Stepwise design of a minibinder against a reverse transcriptase-like protein

The target was a reverse transcriptase-like protein from the Parcubacteria group.

Target sequence: MKRVEIFTRGLSKGNPGPAAIAAHITDETGAVMYELSEAIGNATDTYAEYFAVIKALQAAQELFPDQSDIIVELRLTDQSVKMQLNNEEVITNPGLVPFFIEIHNLRVAHFPRLIITHVRRKRNVAVDHLVNTLLDV

Starting minibinder sequence: DLIDEAEWYFYKLKHLFESIKYLIKLLKHIKDEEYRKIMKKQIKKYFKQFKKTFKKFIKLLKELAQ

A model of the two together, with the target as the first chain:
């Protein structure tokens, strides 16, 4: 059983405004297996955070043909998104419902052992740098 | 092995149930009819998946018990 870490970041300039996402997928040694960074048009911070998780899990699905051999540990810096995805907090913005559903579909189908945790920004430097670069901030 | 496979289906069942429960809770808070329709449709899909997954899980447990 392999452990894989996924670091995600979503950020919007102005909230709402021009937004970007980034993700890193690392192996047990910390070596980067996959890097994503992408401008996504106008969005809120929370929309971007959810979208980053979707894209990262989709990438993990493609990277690991047999997802039963891995435990994915997803690291977020947004405490509310982490709590919402762990069913610890009610989503109040209905526009997030389709994203929540997509993430849970990925979880059920491919990552039933998924662990979602909050980390401080200092633990998320690489993906934070990628989104800041894309947004020229 | 059969234990690892049974555990995989157990976690799927757990997440399906938790997702159904959470979406039912959201229906109490979200009043927009478009999103309510989406949530109700998804609850039905998760329930169908739960039934199929539960049958597979029970079959694996019976095999392990023999």
């Amino acid at each position: 059983m392999k452990r894989v870490e996924i670091f995600t970041r979503g950020l919007s300039k102005g909230n709402p405004g021009p937004a970007a996402i980034a993700a890193h997928i690392t192996d047990e040694t910390g070596a980067v297996m996959y890097e994503l960074s992408e401008a996504i048009g106008n969005a809120t911070d929370t929309y971007a955070e959810y979208f980053a998780v979707i894209k990262a899990l989709q990438a993990a699905q493609e990277l690991f043909p047999d997802q039963s051999d891995i435990i994915v540990e997803l690291r977020l810096t947004d405490q509310s998104v982490k709590m919402q995805l762990n069913n610890e907090e009610v989503i109040t913005n209905p526009g997030l419902v389709p994203f929540f559903i997509e993430i849970h579909n990925l979880r059920v189908a491919h990552f039933p052992r998924l662990i979602i945790t909050h980390v401080r920004r200092k633990r998320n430097v690489a993906v934070d740098h990628l989104v800041n670069t894309l947004l020229d901030v | 092995d059969l234990i690892d496979e049974a555990e995989w289906y157990f976690y799927k069942l757990k997440h399906l149930f938790e997702s159904i429960k959470y979406l039912i809770k959201l229906l109490k808070h979200i009043k927009d009819e478009e999103y309510r329709k989406i949530m109700k449709k998804q609850i039905k899909k998760y329930f169908k998946q739960f039934k199929k997954t539960f049958k597979k899980f029970i079959k694996l447990l019976k095999e392990l018990a023999q």

All structures and binding outcomes described here were computed, not measured.

1. With the binder substitutions E to Q at position 7, L to I at 16, S to K at 19 and I to M at 30, predicted binding ended up far weaker. Originally, E7 formed a salt bridge with target R113, L16 and I30 rested on target V108 and P94, and S19 grazed target H104. The mutant could not be placed reliably on the target, so contacts could not identify the cause. The starting sequence remained the working design.

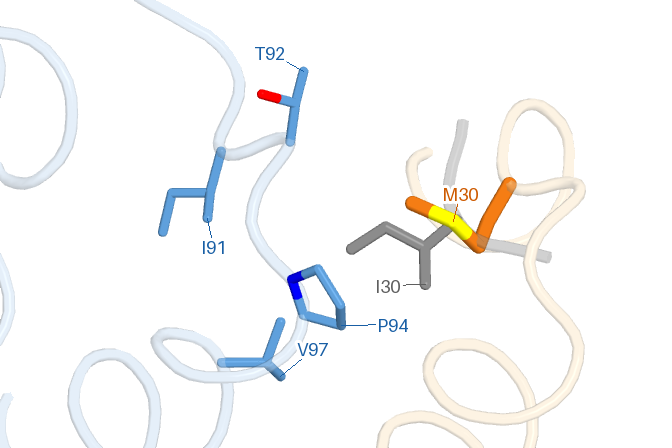
I to M at binder position 30, with the old side chain gray, the new one orange, and target I91, T92, P94 and V97 blue. In every panel, a dashed line is a polar contact in that particular model; the text follows the consensus of the predictions, so the two can differ.

2. The mutant with D to N at position 4 was predicted to perform better than the working design. D4 had hardly reached target R113, whereas N4 hydrogen-bonded to it through the binder backbone. Asparagine is similar in size to aspartate but neutral, and since any residue has a backbone, losing the charge may have mattered more than gaining the amide. N4 was carried forward.

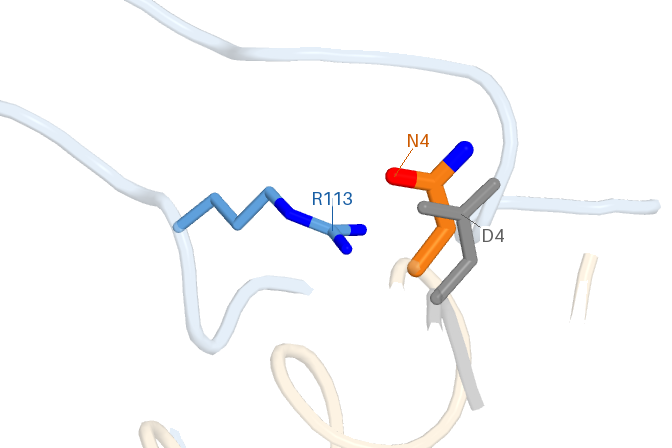
D to N at position 4, beside target R113.

3. Once H to A at position 15, K to R at 25, K to E at 45 and Y to W at 46 were in the sequence, predicted affinity was higher. W46 kept tyrosine's hydrogen bond to target N105 and spread its larger ring over target I101, H104 and N105, a plausible but unisolated source of the gain. A15 still met target R107 but lost target P112, R25 stayed on target V90, and position 45 made no lasting contact. Binder K12 lost its hydrogen bonds to the target backbone. All four substitutions were kept.

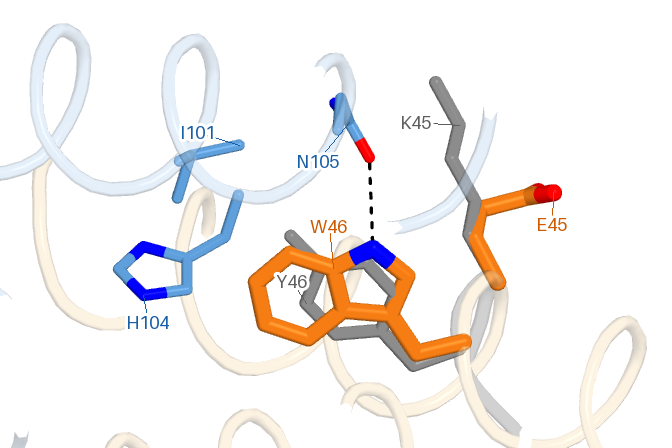
Y to W at position 46 and K to E at 45, with target I101, H104 and N105.

4. For H to V at position 29, computed affinity held steady. The smaller valine only brushed target V90, where histidine had packed, while binder Y22 gained contact with that residue and perhaps compensated. H29 was retained.

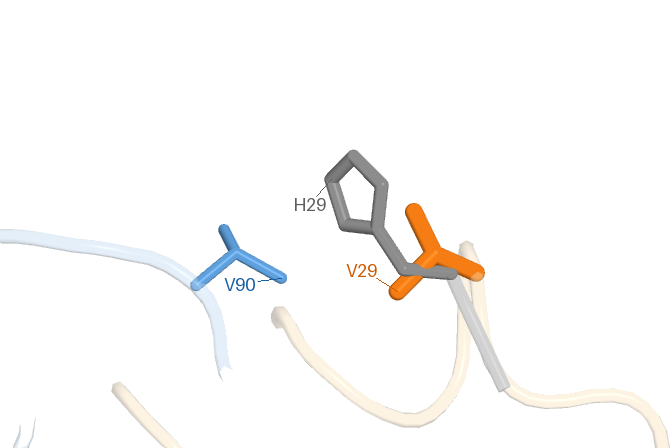
H to V at position 29, beside target V90.

5. The mutant with E to R at position 7, L to Y at 23, R to G at 25 and L to V at 26, modelled on the target, seemed a far weaker binder. R7 paired with target D69 but put a positive charge near target R113, glutamate's former partner. Y23 added hydrogen bonds to the backbone of target F100 and I101, G25 nearly lost target V90, and V26 touched target V90 and I91. Binder W46 lost target I101. Charge repulsion or crowding by tyrosine may have outweighed the new contacts, and the mutant was discarded.

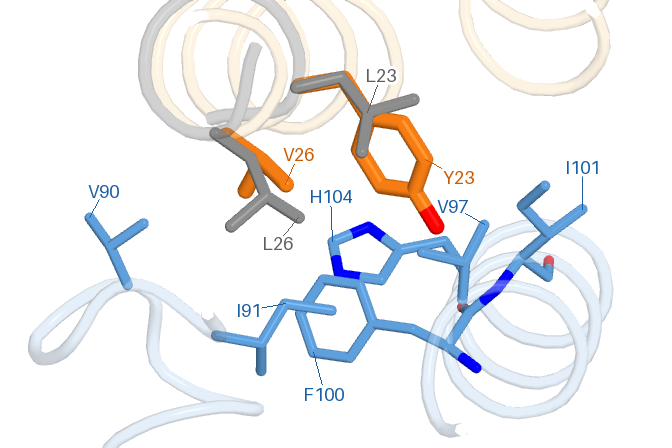
L to Y at position 23 and L to V at 26, with target V90, I91, F100, I101 and H104.

6. When it came to E to D at position 7, predicted binding stayed where it was. The shorter acid still formed the salt bridge with target R113, and a new hydrogen bond from binder N4 to the backbone of target S68 brought no evident benefit. E7 was retained.

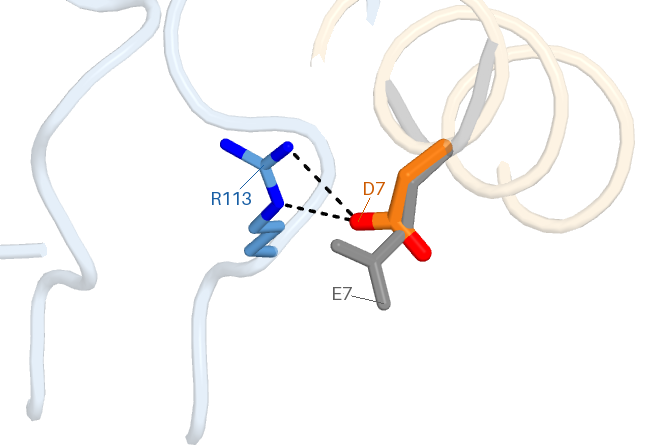
E to D at position 7, beside target R113.

7. With E to G at position 18 swapped in, the mutant was predicted to bind much like the working design. A salt bridge with target R107 gave way to a hydrogen bond from glycine's backbone to target N87. The bridge thus seemed dispensable, as ion pairs competing with water often are. The substitution was not adopted.

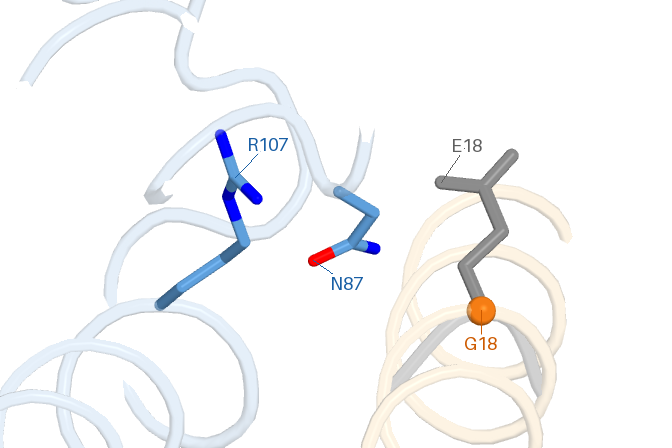
E to G at position 18, with target N87 and R107.

8. The mutant with E to K at position 7, Y to R at 35, Q to H at 42 and Q to M at 49 performed far worse in the predictions. K7 lost the bridge to target R113, and H42 stayed on target I101 but lost the hydrogen bond to target N105. Y35 had covered target P94, G95 and P98; R35 kept both prolines and bonded to the backbone of the first, but may have suited them less well than an aromatic ring. Position 49 remained marginal. No substitution could be blamed alone, and none was kept.

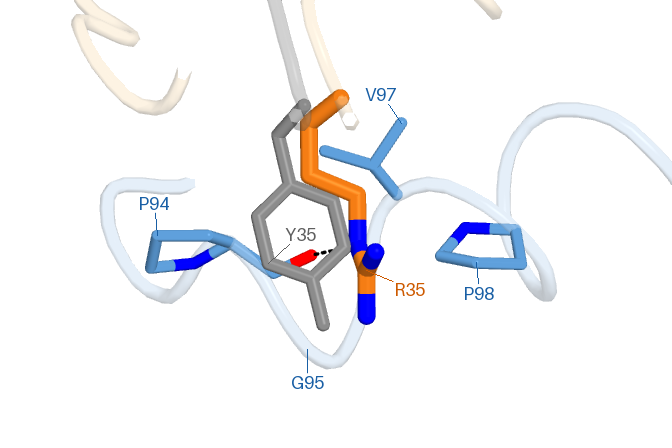
Y to R at position 35, with target P94, G95, V97 and P98.

9. Once M to Y at position 39 and Q to E at 42 were present, expected affinity was much lower. Y39 kept target V97 and bonded to the backbone of target P94, but binder L23 and Y35 lost target F100 and P98, respectively. E42 lost the bond to target N105 and set a charge against nonpolar target I101. Either the added bulk or that charge could have been costly, and both substitutions were dropped.

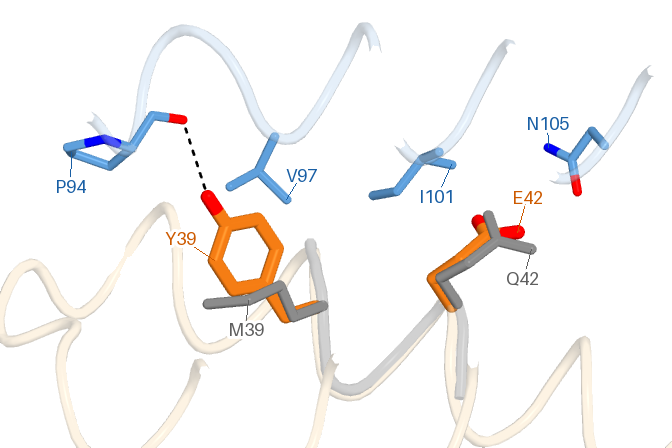
Q to E at position 42 and M to Y at 39, with target P94, V97, I101 and N105.

10. For S to N at position 19, L to V at 23, L to N at 26 and W to F at 46, predicted affinity declined sharply. V23 lost target I101, and F46 gave up tryptophan's packing and its hydrogen bond to target N105. N26 replaced packing against target I91 with a bond to its backbone, and N19 bonded to target H104. New polar contacts apparently could not repay the lost hydrophobic ones. The working design was unchanged.

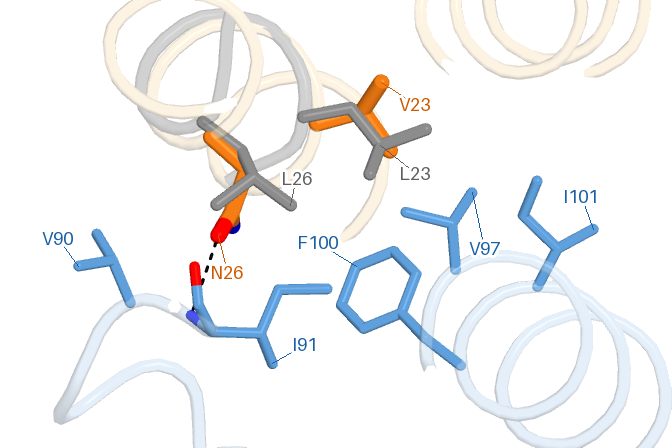
L to N at position 26 and L to V at 23, with target V90, I91, V97, F100 and I101.

11. Modelled in the complex, the mutant with E to Q at position 18 and L to I at 26 appeared to bind more weakly. Q18 lost the bridge to target R107, while I26 kept target I91 and added target F100. Because mutant 7 had tolerated losing that bridge, suspicion fell on isoleucine, whose branching near the backbone suits helices less well. The contacts alone did not explain the decline, and neither substitution was kept.

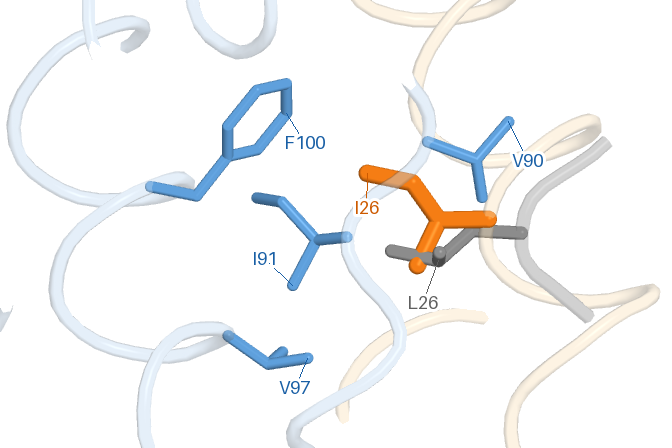
L to I at position 26, with target V90, I91, V97 and F100.

12. As for N to I at position 4, computed binding stayed about level. Isoleucine lost the hydrogen bond to target R113 and only skimmed that residue and target S68 and D69. This supported the idea that removing aspartate had mattered more than forming the bond. N4 was retained.

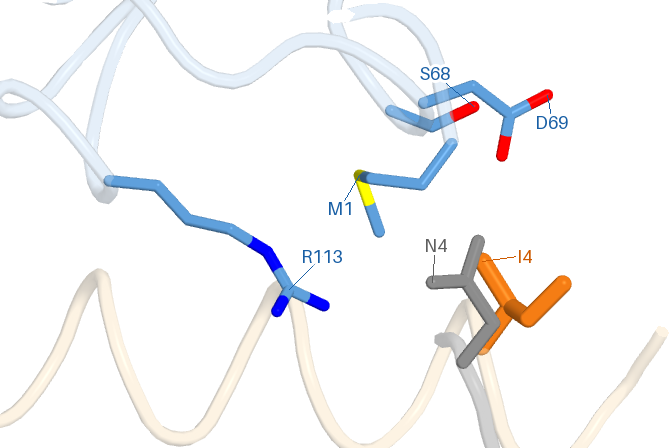
N to I at position 4, with target M1, S68, D69 and R113.

13. Swapping in W to N at position 8 and R to S at 25 left predicted binding much the same. Tryptophan's packing against target S68 and P112 was exchanged for hydrogen bonds to target S68 and R113 and contact with target D69, while S25 left target V90. The partly polar patch facing position 8 seemed to accept either chemistry. Neither substitution was adopted.

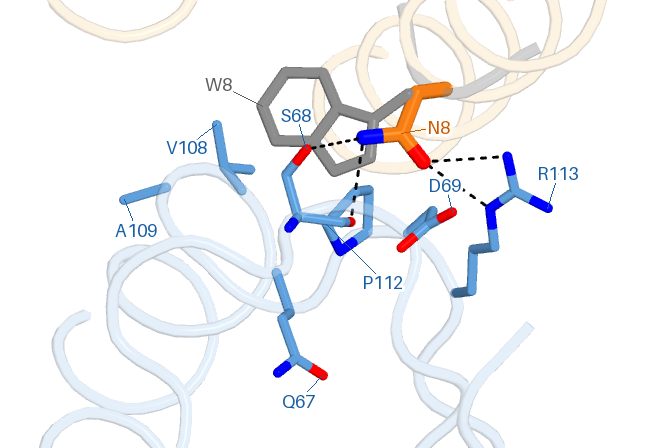
W to N at position 8, with target S68, D69, P112 and R113 among the residues drawn.

14. The mutant with Y to H at position 11 and E to G at 18 was predicted to perform on par with the working design. Histidine lay against target P112 and R113 as tyrosine had, suggesting that a smaller ring sufficed, and G18 again traded target R107 for target N87. The mutant was not carried forward.

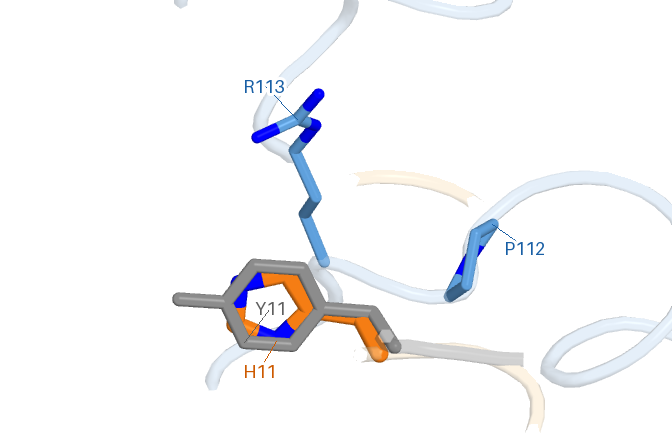
Y to H at position 11, with target P112 and R113.

15. Once R to L at position 25 was in place, modelled affinity was essentially unchanged. Arginine had leaned on target V90, whereas leucine made no persistent contact, so that packing probably contributed little. R25 was retained.

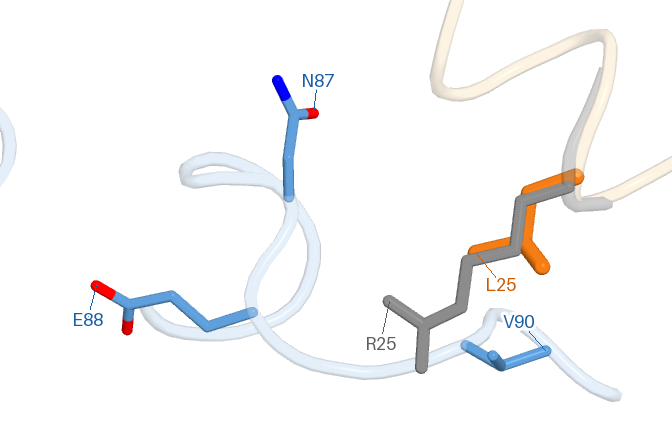
R to L at position 25, with target N87, E88 and V90.

16. For E to L at position 7, L to I at 16, E to A at 18 and Q to E at 49, predicted affinity held steady. I16 preserved the packing against target V108, and position 49 remained peripheral. The salt bridges to target R113 and R107 both vanished, which suggested that losing the E7 bridge did not alone explain mutants 1, 5 and 8. The working design stood.

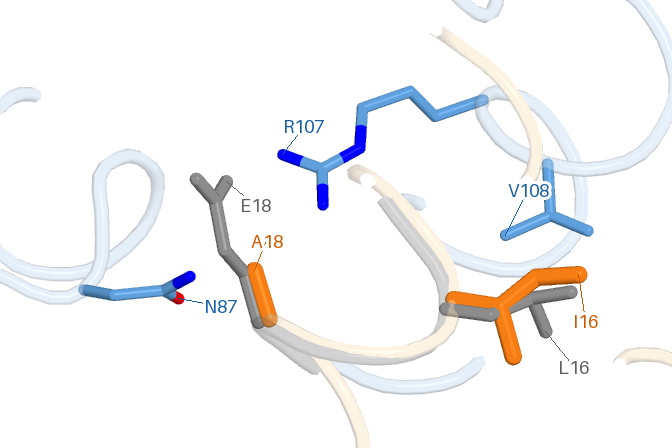
L to I at position 16 and E to A at 18, with target N87, R107 and V108.

17. The mutant with Y to R at position 11 and Y to K at 22 seemed a weaker binder when modelled. Y22 had packed against target N87, E89, I91 and F100 and bonded to the backbone of target E89 and I91. K22 lost those bonds, found others to target L85 and H104, and sat near positive target R107. R11 kept tyrosine's contacts but brought like charge close to target R113. Repulsion and lost ring packing were both plausible causes, and the mutant was discarded.

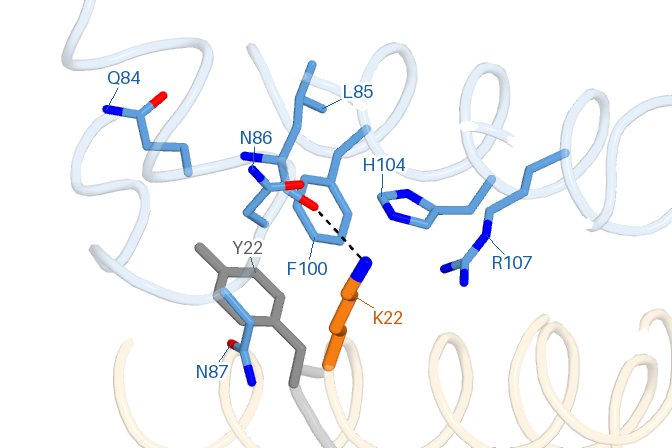
Y to K at position 22, with target L85, N87, F100, H104 and R107 among the residues drawn.

18. When it came to L to T at position 13 and S to G at 19, predicted binding got better. Before and after, position 13 had no stable target contact and position 19 only grazed target H104. Binder K12 regained its bonds to the backbone of target V108 and A109, while binder Q42 lost its bond to target N105. Glycine may have allowed a closer approach, but neither substitution was isolated, and the same K12 bonds had appeared in mutant 10, so the contacts left the gain unexplained. Both substitutions were kept.

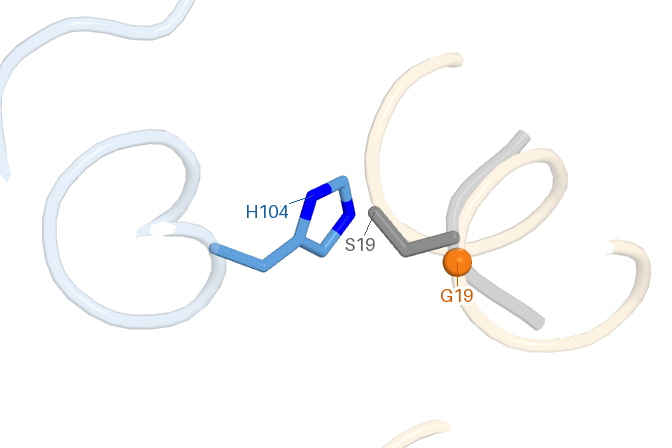
S to G at position 19, beside target H104.

Mutant 18 was the best design overall and was predicted to bind far better than the start. It carried N4, T13, A15, G19, R25, E45 and W46.

Final sequence: DLINEAEWYFYKTKALFEGIKYLIRLLKHIKDEEYRKIMKKQIKEWFKQFKKTFKKFIKLLKELAQ

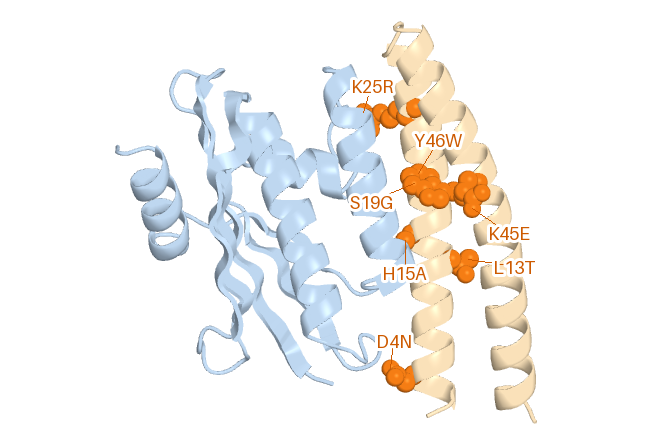
The final complex, with the target pale blue, the binder pale orange and side chains that differ from the start as orange spheres.

The predictions favored hydrophobic coverage of the target from V90 to N105. On the binder's first helix, this meant Y22, which both packed and bonded to the target backbone, L23 against target F100 and I101, and L26 against target V90 and I91. On the second, it meant Y35 over target P94 and P98, M39 on target V97, neutral Q42 on target I101, and W46, offering a broad ring and a hydrogen bond to target N105. Small residues at binder positions 15 and 19 and an uncharged one at 4 were also favored. Most of these preferences were inferred from combined substitutions.

Binder positions 8, 25 and 29 tolerated change, and the salt bridges from 7 and 18 appeared optional. The predictions disfavored mutants that put positive charge at binder positions 7, 11 or 22, near target R113 and R107, as well as those that enlarged residue 19 or replaced L23 or L26. Extra hydrogen bonds generally did not rescue a mutant whose central packing had been disturbed.